The starting design was an antibody Fv modelled against a putative ferredoxin from Leptospirillum, where it sat on a mostly helical patch.

Target sequence: MFSQPSWKFHLFFCTGNKCLGKGSEDLKLLAQNKLSQTTHAGDLLITKSGCLDLCDYGPIALLYPEGKWFSSMDEKSTSAMIDQILTGQDVLPRNIIYQIPGKDGLNKNGV

Starting design: VH: QVQLVQSGAEVKKPGASVKVSCKAFGYTSEFVTMHWVRQAPGQGLEWVGWIFIEYGQPNYAQKFQGRVTMTRDTSISTAYMELSRLRSDDTAVYYCARRKLGKLYLDIWGQGTMVTVSS VL: DIQMTQSPSSVSASVGDRVTIACRASESVNDVLNWYQQRPGKAPQLLIYAADTLQSGVPSRFSGSGSGTDFTLTINSLQPEDFATYYCQQNLGSPLTFGGGTKLEIK

Folding the sequences together gives this model.
């Protein structure tokens, strides 16, 4: 029987070749260690991903369910991101490079 | 200008343990990792492992897993490497070396600590 | 593990010479290849990072090139202080690995 996880957010760090060479695995490590020091460790899942096709703008992070893509991540923005997620603040508004529109993006065929 | 100063030379018998310290001087506001690298006499450089200073998270080379412990005390800006069950082939200079988190190079090195393991 | 192979293991040269040292990785390390200089009895010092970027304070006679698996360190117009051992090191994968070193000796 599947038991539903407690996660409310899913944060991905791109570790595709270019992002990895810019230190993205370090940023994932920072985020994970910072999260583990909180009482909210069960609210946020942090995952390494392969290439997310925006490597020139890396290090890239991706946050669900918002579908927001963050460019040019560093240690300071990573630390701030965790705080902002867990306190319900606007997450790194100046780092957002893209937000996936989902099904709304498929409505371009208005017959 | 960050500077790393290591503890003095150690002479140990096989089977003993050694604990080397690495104290950081100078101002820094950045997240850092401290690496340990050793060099046997007349030989090249061998990576032992690293510790994430802020959170105390270590990562060890598989060769040393089970024999090495890396710790730190942030109140005195000091990292430690302890190697147990010493063998004669553990005789080496042990260096600490800093890596800023997110940078992929070792930019500042301690002066080294000679550890001699002899019968 | 990513194995780093340096060649030559030693080279004898004169002041003013040009020297090239090669480093090869067993699999791609992108540009995450560093060079360190170690003078006798001293700790290593960072010379070049990211294959071709000189660390602050490093003289312009040093240069690095390459990407992927094949890298070179070049020293133009050798100076007396350049007689040392040089190590390449990859920092893309864990464990961090070093080449075997290249000892540059005065002729």
């Amino acid at each position: 029987m599947f038991s539903q996880p407690s996660w409310k957010f899913h944060l991905f760090f791109c570790t595709g070749n270019k992002c990895l060479g810019k230190g993205s695995e370090d940023l994932k490590l920072l985020a994970q260690n910072k999260l583990s020091q909180t009482t909210h460790a069960g609210d946020l899942l942090i995952t390494k991903s392969g290439c997310l096709d925006l490597c020139d703008y890396g290090p890239i992070a991706l946050l669900y369910p918002e579908g927001k893509w963050f460019s040019s991540m560093d240690e300071k923005s990573t630390s701030a991101m965790i705080d902002q997620i867990l306190t319900g603040q606007d997450v790194l508004p100046r780092n957002i490079i893209y937000q996936i529109p989902g099904k709304d993006g498929l409505n371009k065929n208005g017959v | 200008q960050v500077q790393l100063v290591q503890s003095g030379a150690e002479v140990k018998k096989p089977g003993a343990s050694v604990k080397v310290s690495c104290k950081a001087f100078g101002y820094t506001s950045e997240f850092v990792t401290m690496h340990w690298v050793r060099q046997a006499p007349g030989q090249g450089l061998e990576w032992v492992g690293w510790i994430f200073i802020e959170y105390g998270q270590p990562n060890y080379a598989q060769k040393f897993q089970g024999r090495v412990t890396m710790t730190r005390d942030t109140s005195i800006s000091t990292a430690y490497m302890e190697l147990s069950r010493l063998r004669s082939d553990d005789t080496a200079v042990y260096y600490c070396a800093r890596r800023k988190l997110g940078k992929l190079y070792l930019d500042i090195w301690g002066q080294g600590t000679m550890v001699t393991v002899s019968s | 593990d990513i194995q780093m192979t340096q060649s030559p293991s030693s080279v004898s040269a004169s002041v003013g010479d040009r020297v090239t040292i090669a480093c090869r990785a067993s699999e791609s390390v992108n540009d995450v290849l560093n060079w360190y200089q170690q003078r006798p009895g001293k700790a290593p010092q960072l010379l070049i990072y990211a294959a071709d970027t000189l660390q602050s304070g490093v003289p312009s006679r040093f240069s690095g090139s390459g990407s992927g698996t094949d890298f070179t360190l070049t020293i133009n117009s050798l100076q007396p202080e350049d007689f040392a051992t040089y190590y390449c090191q990859q920092n893309l994968g864990s464990p961090l690995t070093f080449g075997g070193g290249t000892k540059l000796e005065i002729k």

Residues are numbered sequentially along each chain, not by an antibody scheme. In CDR-H3, VH R99 formed a salt bridge with target D26, the backbone of VH G102 hydrogen-bonded to the same aspartate, and VH L101 lay against target D26 and L30. The aromatic residues VH F31, W50, F52 and Y55 together covered target L29, L30, N33, K34, Q37 and E75. Toward the other end of the site, VH L104, VL V32 and VL L92 met the stretch around target L20 and G21, and VL N30 hydrogen-bonded to the backbone of target N17.

Every structure and effect described here was computed by a predictive model rather than measured.

## Design 1: VH R99→Y

The takeaway for VH R99→Y was that predicted binding deteriorated sharply. Arginine had paired its positive charge with target D26, which a neutral tyrosine cannot do. The variant could not be placed reliably on the target, so the missing salt bridge is an inferred cause. The starting design remained the current lead.

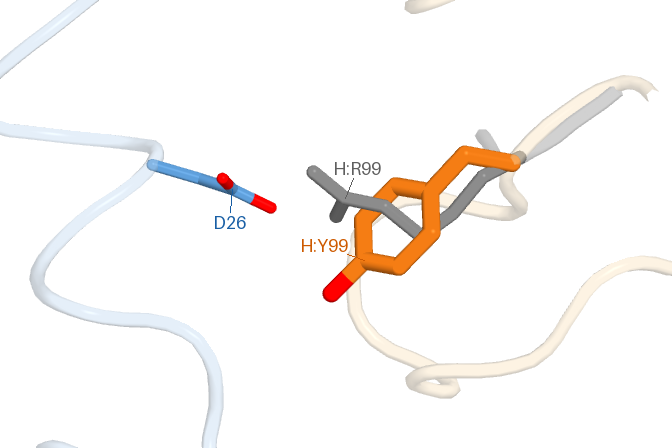
VH R99→Y laid onto the earlier pose beside target D26, with the old side chain in gray, the new one in orange and target residues in blue. Only one of the repeated predictions is pictured each time, with dashes for its possible hydrogen bonds; only those that persist from model to model count as bonds in the text.

## Design 2: VL N30→S

VL N30→S likely made the Fv a much looser binder than the current lead. Asparagine had reached the backbone of target N17. Serine is also polar but shorter, and may have been a poor fit for that gap, although there was no dependable pose in which to check. The mutation was dropped.

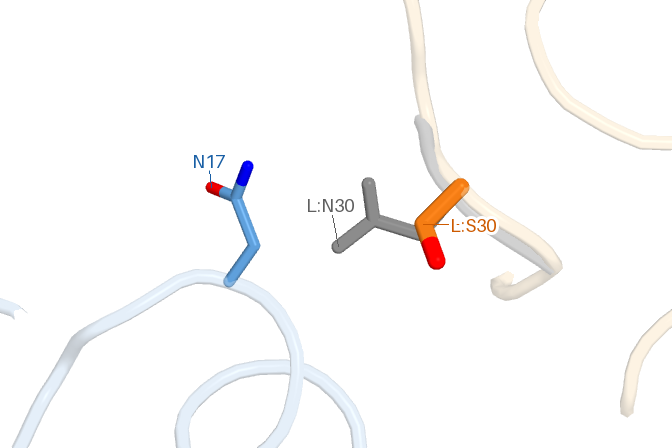
VL N30→S overlaid on the earlier pose near target N17.

## Design 3: VH F31→Y and VH F52→M

Computed against the current lead, VH F31→Y with VH F52→M came out positive for binding. The tyrosine kept the ring's contacts with target L30 and E75 and added a hydrogen bond to target S79, something its hydroxyl makes possible. The flexible methionine stayed against target L29 and N33 but gave up the phenylalanine's contact with target L30. Either mutation could have supplied the gain, and both were carried forward in the new lead.

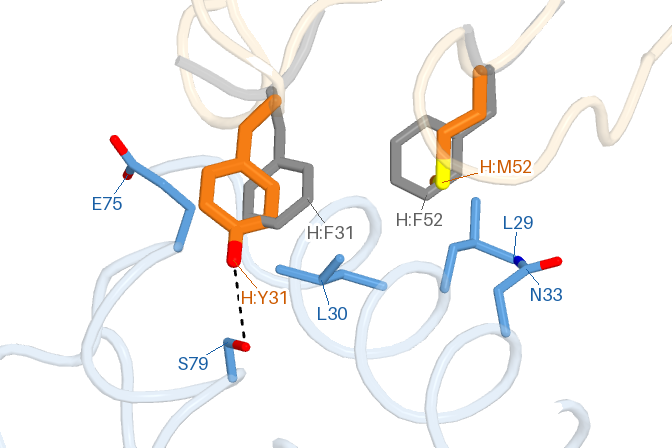
VH F31→Y and VH F52→M with target L29, L30, N33, E75 and S79.

## Design 4: VH M52→F and VL N30→D

The mutant carrying VH M52→F and VL N30→D was classed as strongly affinity-reducing in the prediction. The first mutation restored a rigid ring where methionine had met target L29 and N33. The second replaced the amide that had bonded to the backbone of target N17 with a charged group of similar size. No trustworthy pose emerged, and the loss could not be divided between them. Neither was kept.

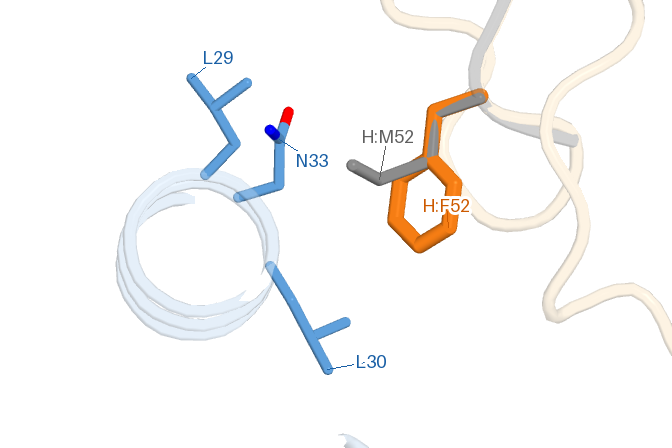
VH M52→F laid onto the earlier pose with target L29, L30 and N33.

## Design 5: VH M52→F and VH Q57→K

Following VH M52→F and VH Q57→K, the Fv was predicted to bind more weakly than the current lead. Phenylalanine regained target L30 alongside L29 and N33, while lysine only grazed target N33, against which glutamine had rested. The hydrogen bond from VH Y31 to target S79 also disappeared, although that tyrosine was unchanged. The pair may therefore have shifted how the neighbouring loop sat. The current lead stood.

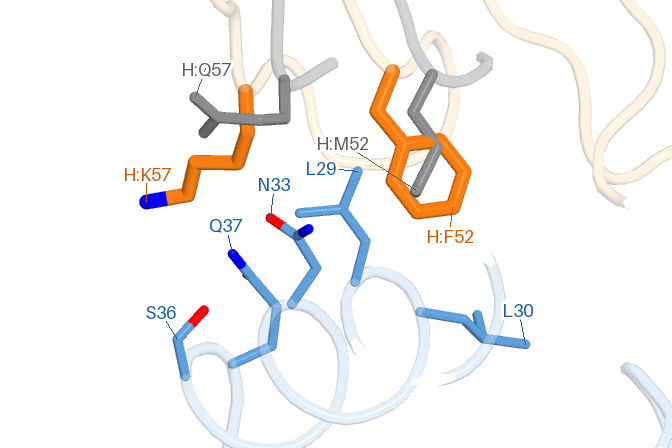
VH M52→F and VH Q57→K with target L29, L30, N33, S36 and Q37.

## Design 6: VH R99→H and VH G102→D

For VH R99→H with VH G102→D, the upshot was a steep fall in predicted binding. Both original residues had held target D26, one by a salt bridge and one through its backbone. Histidine is shorter than arginine and mostly uncharged, and the new aspartate would bring negative charge close to the target's own. Lost attraction and added repulsion are plausible causes, but the variant's placement was too uncertain to confirm either. Both mutations were discarded.

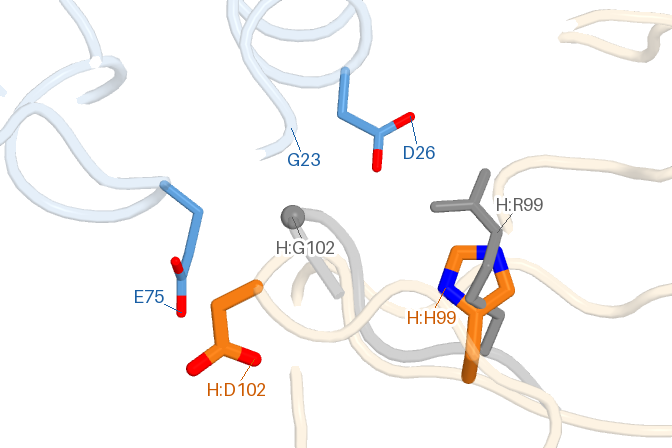
VH R99→H and VH G102→D overlaid on the earlier pose with target G23, D26 and E75.

## Design 7: VH G102→P and VL N30→R

VH G102→P with VL N30→R was expected to give a far looser binder than the current lead. Proline has no backbone NH to donate and restricts the shape of a loop, so it could have disrupted the glycine's hydrogen bond to target D26. Arginine put a long, positive side chain where asparagine had met target N17. With no reliable complex to inspect, either could have been responsible, and neither was retained.

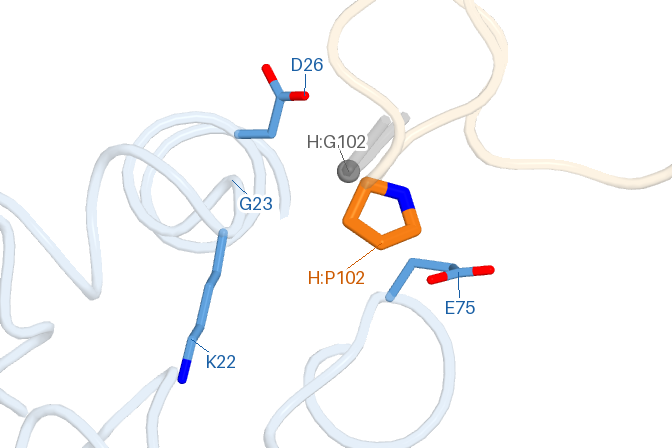
VH G102→P laid onto the earlier pose with target K22, G23, D26 and E75.

## Design 8: VH T33→I

Set against the current lead, VH T33→I gave a positive computed outcome for binding. Threonine at this CDR-H1 position had made no consistent contact with the target, and isoleucine only brushed target D26. So light a touch does not explain the gain, though the larger, nonpolar side chain may have helped support the surrounding loops. The mutation joined VH Y31 and M52 in the current lead.

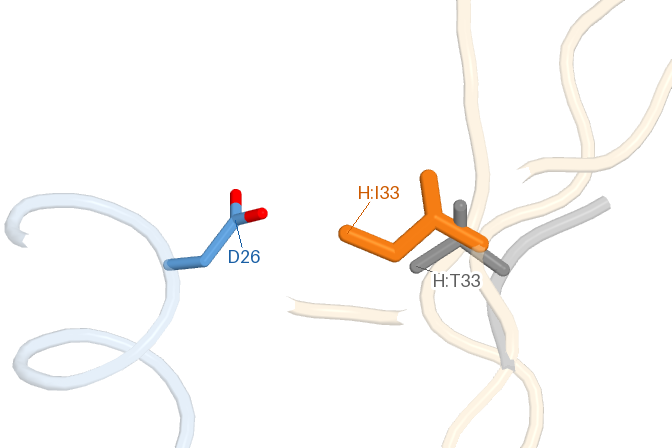
VH T33→I beside target D26.

## Design 9: VL V32→H

The prediction classed VL V32→H as severely affinity-reducing. Valine had sat in light contact with target G21, and the histidine variant had no well-defined binding mode. Because glycine has no side chain, a residue facing it comes close to the target's backbone, where a larger, polar ring may have been hard to accommodate. Valine stayed.

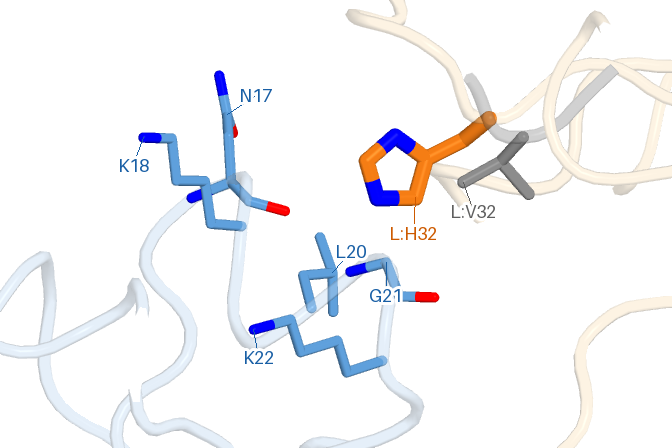
VL V32→H with target N17, K18, L20, G21 and K22.

## Design 10: VH M52→R and VL L92→F

After VH M52→R and VL L92→F, modelled binding was much weaker. In the current lead, the methionine lay against target L29 and L30, and the leucine against target L20. Arginine would bring a charge onto a hydrophobic patch, while phenylalanine would keep the nonpolar character but change the size and shape. Both explanations are inferences, since the variant could not be positioned with confidence. The pair was dropped.

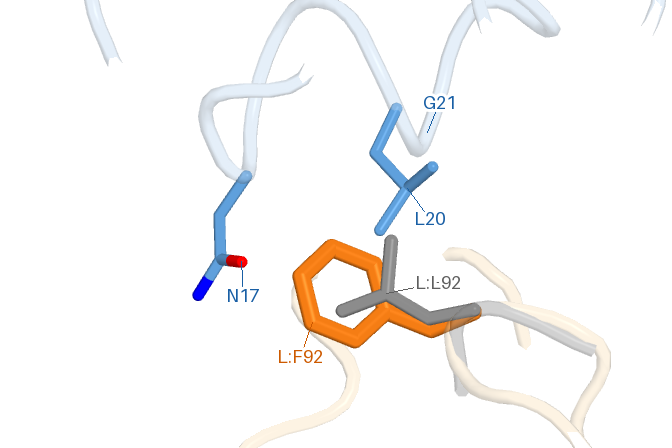
VL L92→F overlaid on the earlier pose with target N17, L20 and G21.

## Design 11: VL V32→Y

The takeaway for VL V32→Y was that predicted binding deteriorated badly. The valine's glancing contact with target G21 again gave way to an uncertain pose. Two different rings had now each caused a large loss as single mutations, suggesting little room for bulk or little tolerance of polarity here. The current lead kept its valine.

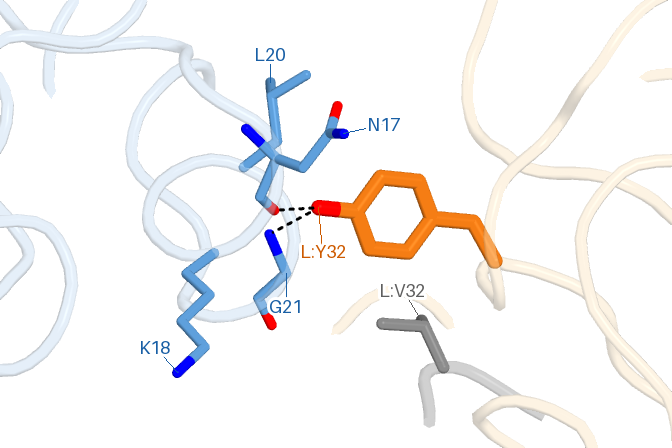
VL V32→Y with target N17, K18, L20 and G21.

## Design 12: VH Q57→K

VH Q57→K was predicted to make the binder neither tighter nor looser than the current lead. Lysine rested against target N33 as glutamine had, perhaps because both offer a flexible run of methylene groups. This pointed to VH M52→F as the likelier source of the loss in design 5, although the background had since gained VH I33. Glutamine was retained.

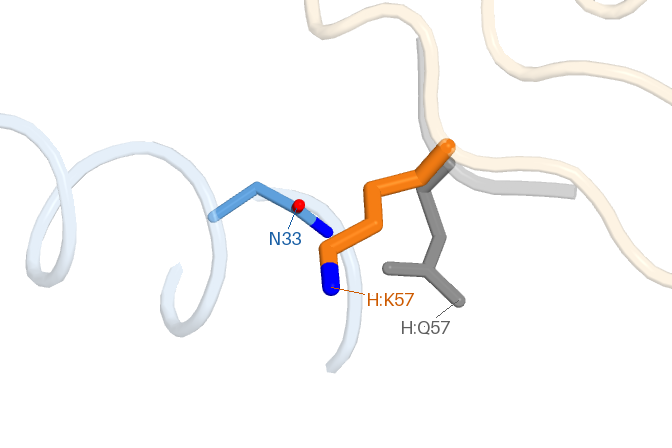
VH Q57→K beside target N33.

## Design 13: VH G102→E and VL L92→V

Computed against the current lead, VH G102→E with VL L92→V was strongly negative for binding. Glutamate added an acid at a position whose backbone had bonded to target D26, which could have caused repulsion. Valine shortened the side chain that had reached target L20. No credible pose was available to distinguish these possibilities, and both mutations were left behind.

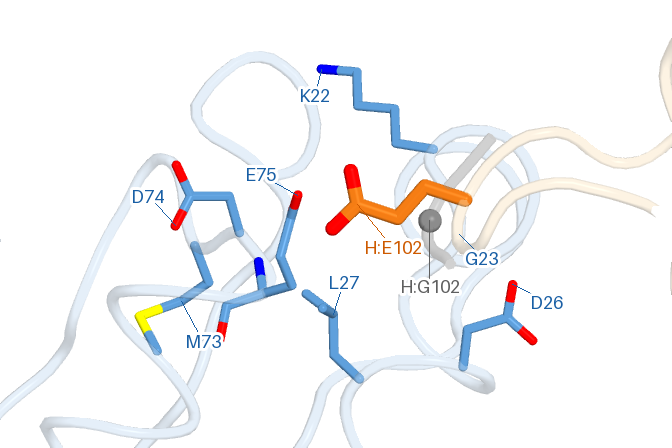
VH G102→E with target G23, D26, L27, D74 and E75.

## Design 14: VH G102→I and VL N30→D

The mutant combining VH G102→I and VL N30→D was classed as affinity-enhancing in the prediction. Isoleucine preserved the backbone hydrogen bond to target D26 and added packing against target G23, L27 and D74, surface that glycine had no side chain to cover. The aspartate lost the asparagine's hydrogen bond and only skimmed target N17 and K18, though its charge might have suited that lysine.

The added packing is an appealing explanation, but neither mutation was tested alone. VL N30→D had also been part of the large loss in design 4, so its own contribution remained unclear. Both mutations entered the current lead.

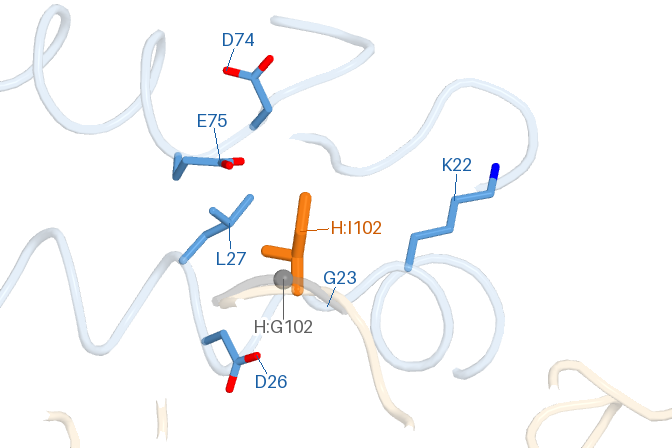
VH G102→I with target K22, G23, D26, L27, D74 and E75.

## Design 15: VH L101→F and VL D30→E

Following VH L101→F and VL D30→E, the Fv was expected to bind more weakly. Phenylalanine kept the leucine's contacts with target D26 and L30 and also reached target E75. Glutamate sat more firmly against target N17 but no longer touched target K18. These contacts do not readily explain the decline, and they show that larger side chains can touch more without helping. The current lead was unchanged.

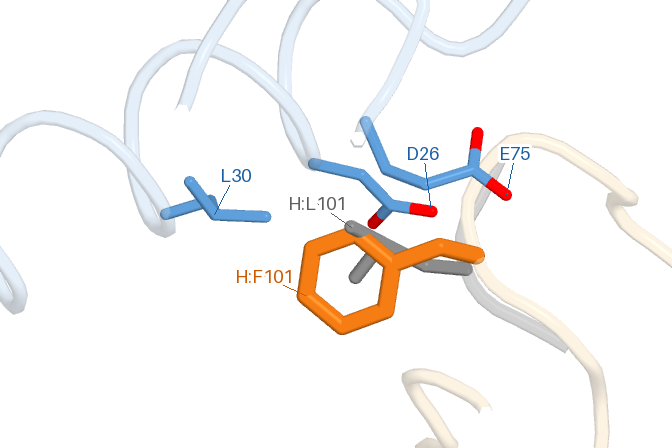
VH L101→F with target D26, L30 and E75.

## Design 16: VH I102→M and VH L104→K

For VH I102→M with VH L104→K, the upshot was that predicted binding held about steady. Methionine kept the backbone bond to target D26 and the contacts with target L27 and D74, exchanging target G23 for E75. Lysine made only glancing contact with target L20 and G21, whereas leucine had sat against the glycine. Both mutations may have been tolerated, or their effects may have cancelled. Neither was adopted.

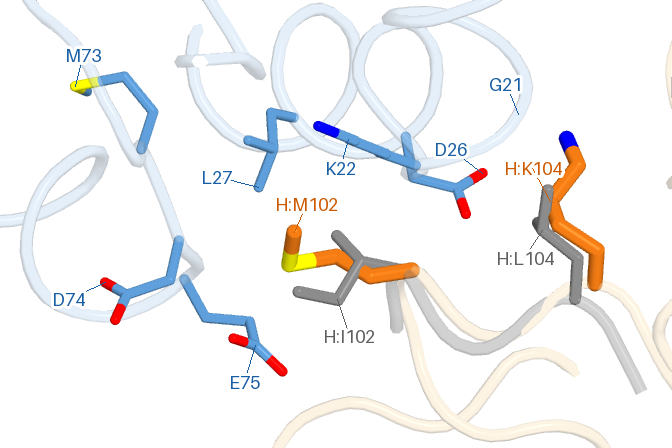
VH I102→M and VH L104→K with target G21, D26, L27, D74 and E75.

## Design 17: VH Y31→E and VH I33→H

VH Y31→E with VH I33→H was modelled as a much looser binder than the current lead. Tyrosine had lain across target L30 and E75, so glutamate would remove a ring from the leucine and set one acid near another. Histidine replaced the isoleucine that had brushed target D26 and proved helpful in design 8. Either change could have mattered, but the pose was too uncertain to tell. Both were rejected.

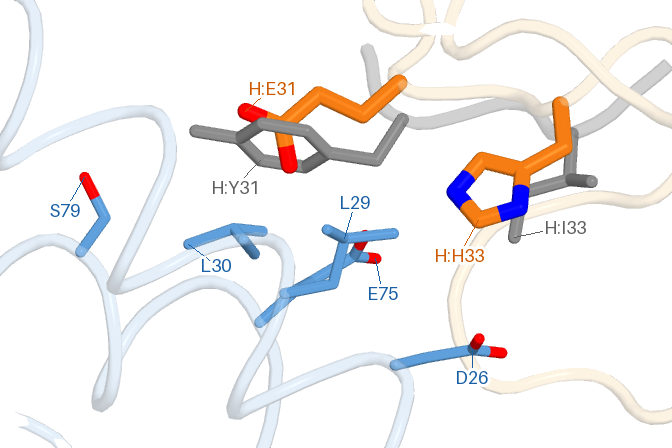
VH Y31→E and VH I33→H with target D26, L29, L30, E75 and S79.

## The resulting design

Design 14 was the best overall, carrying VH F31→Y, T33→I, F52→M and G102→I together with VL N30→D. Its predicted binding was far better than that of the starting design, and its interface was modelled with moderate confidence.

Final sequence: VH: QVQLVQSGAEVKKPGASVKVSCKAFGYTSEYVIMHWVRQAPGQGLEWVGWIMIEYGQPNYAQKFQGRVTMTRDTSISTAYMELSRLRSDDTAVYYCARRKLIKLYLDIWGQGTMVTVSS VL: DIQMTQSPSSVSASVGDRVTIACRASESVDDVLNWYQQRPGKAPQLLIYAADTLQSGVPSRFSGSGSGTDFTLTINSLQPEDFATYYCQQNLGSPLTFGGGTKLEIK

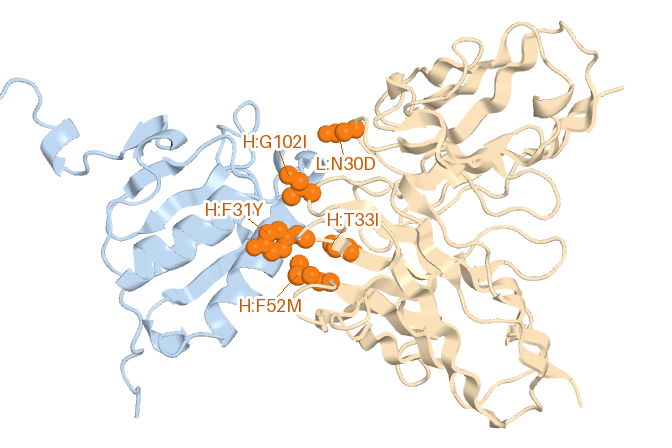
The whole final complex, with the target in pale blue, the binder in pale orange and the side chains that differ from the start as orange spheres.

## What the target wants from a binder

The predictions favored a CDR-H3 built around target D26, with arginine at VH 99 for the salt bridge, leucine at VH 101 alongside it and a backbone hydrogen bond from VH 102. A nonpolar side chain at VH 102, isoleucine or methionine, extended the interface to target L27 and D74.

Along the helix bearing target L29, L30 and N33, they favored aromatic and hydrophobic cover: tyrosine at VH 31 and methionine at VH 52, with isoleucine nearby at VH 33. The tyrosine's packing persisted in the final model, whereas its hydrogen bond to target S79 did not. VH W50 and Y55 also covered this helix but were never varied, and VH 57 accepted glutamine or lysine. Near target L20 and G21, the best design kept aliphatic residues at VL 32, VL 92 and VH 104, with aspartate at VL 30 on the fringe.

The clearest things to avoid, each predicted to be very costly alone, were tyrosine in place of VH R99, histidine or tyrosine at VL 32, and serine at VL 30. Acids or proline at VH 102, glutamate at VH 31 or VL 30, histidine at VH 33 or VH 99, arginine or phenylalanine at VH 52, phenylalanine at VH 101 and a resized VL 92 were also disfavored, but only in paired mutations, so the evidence against each is weaker.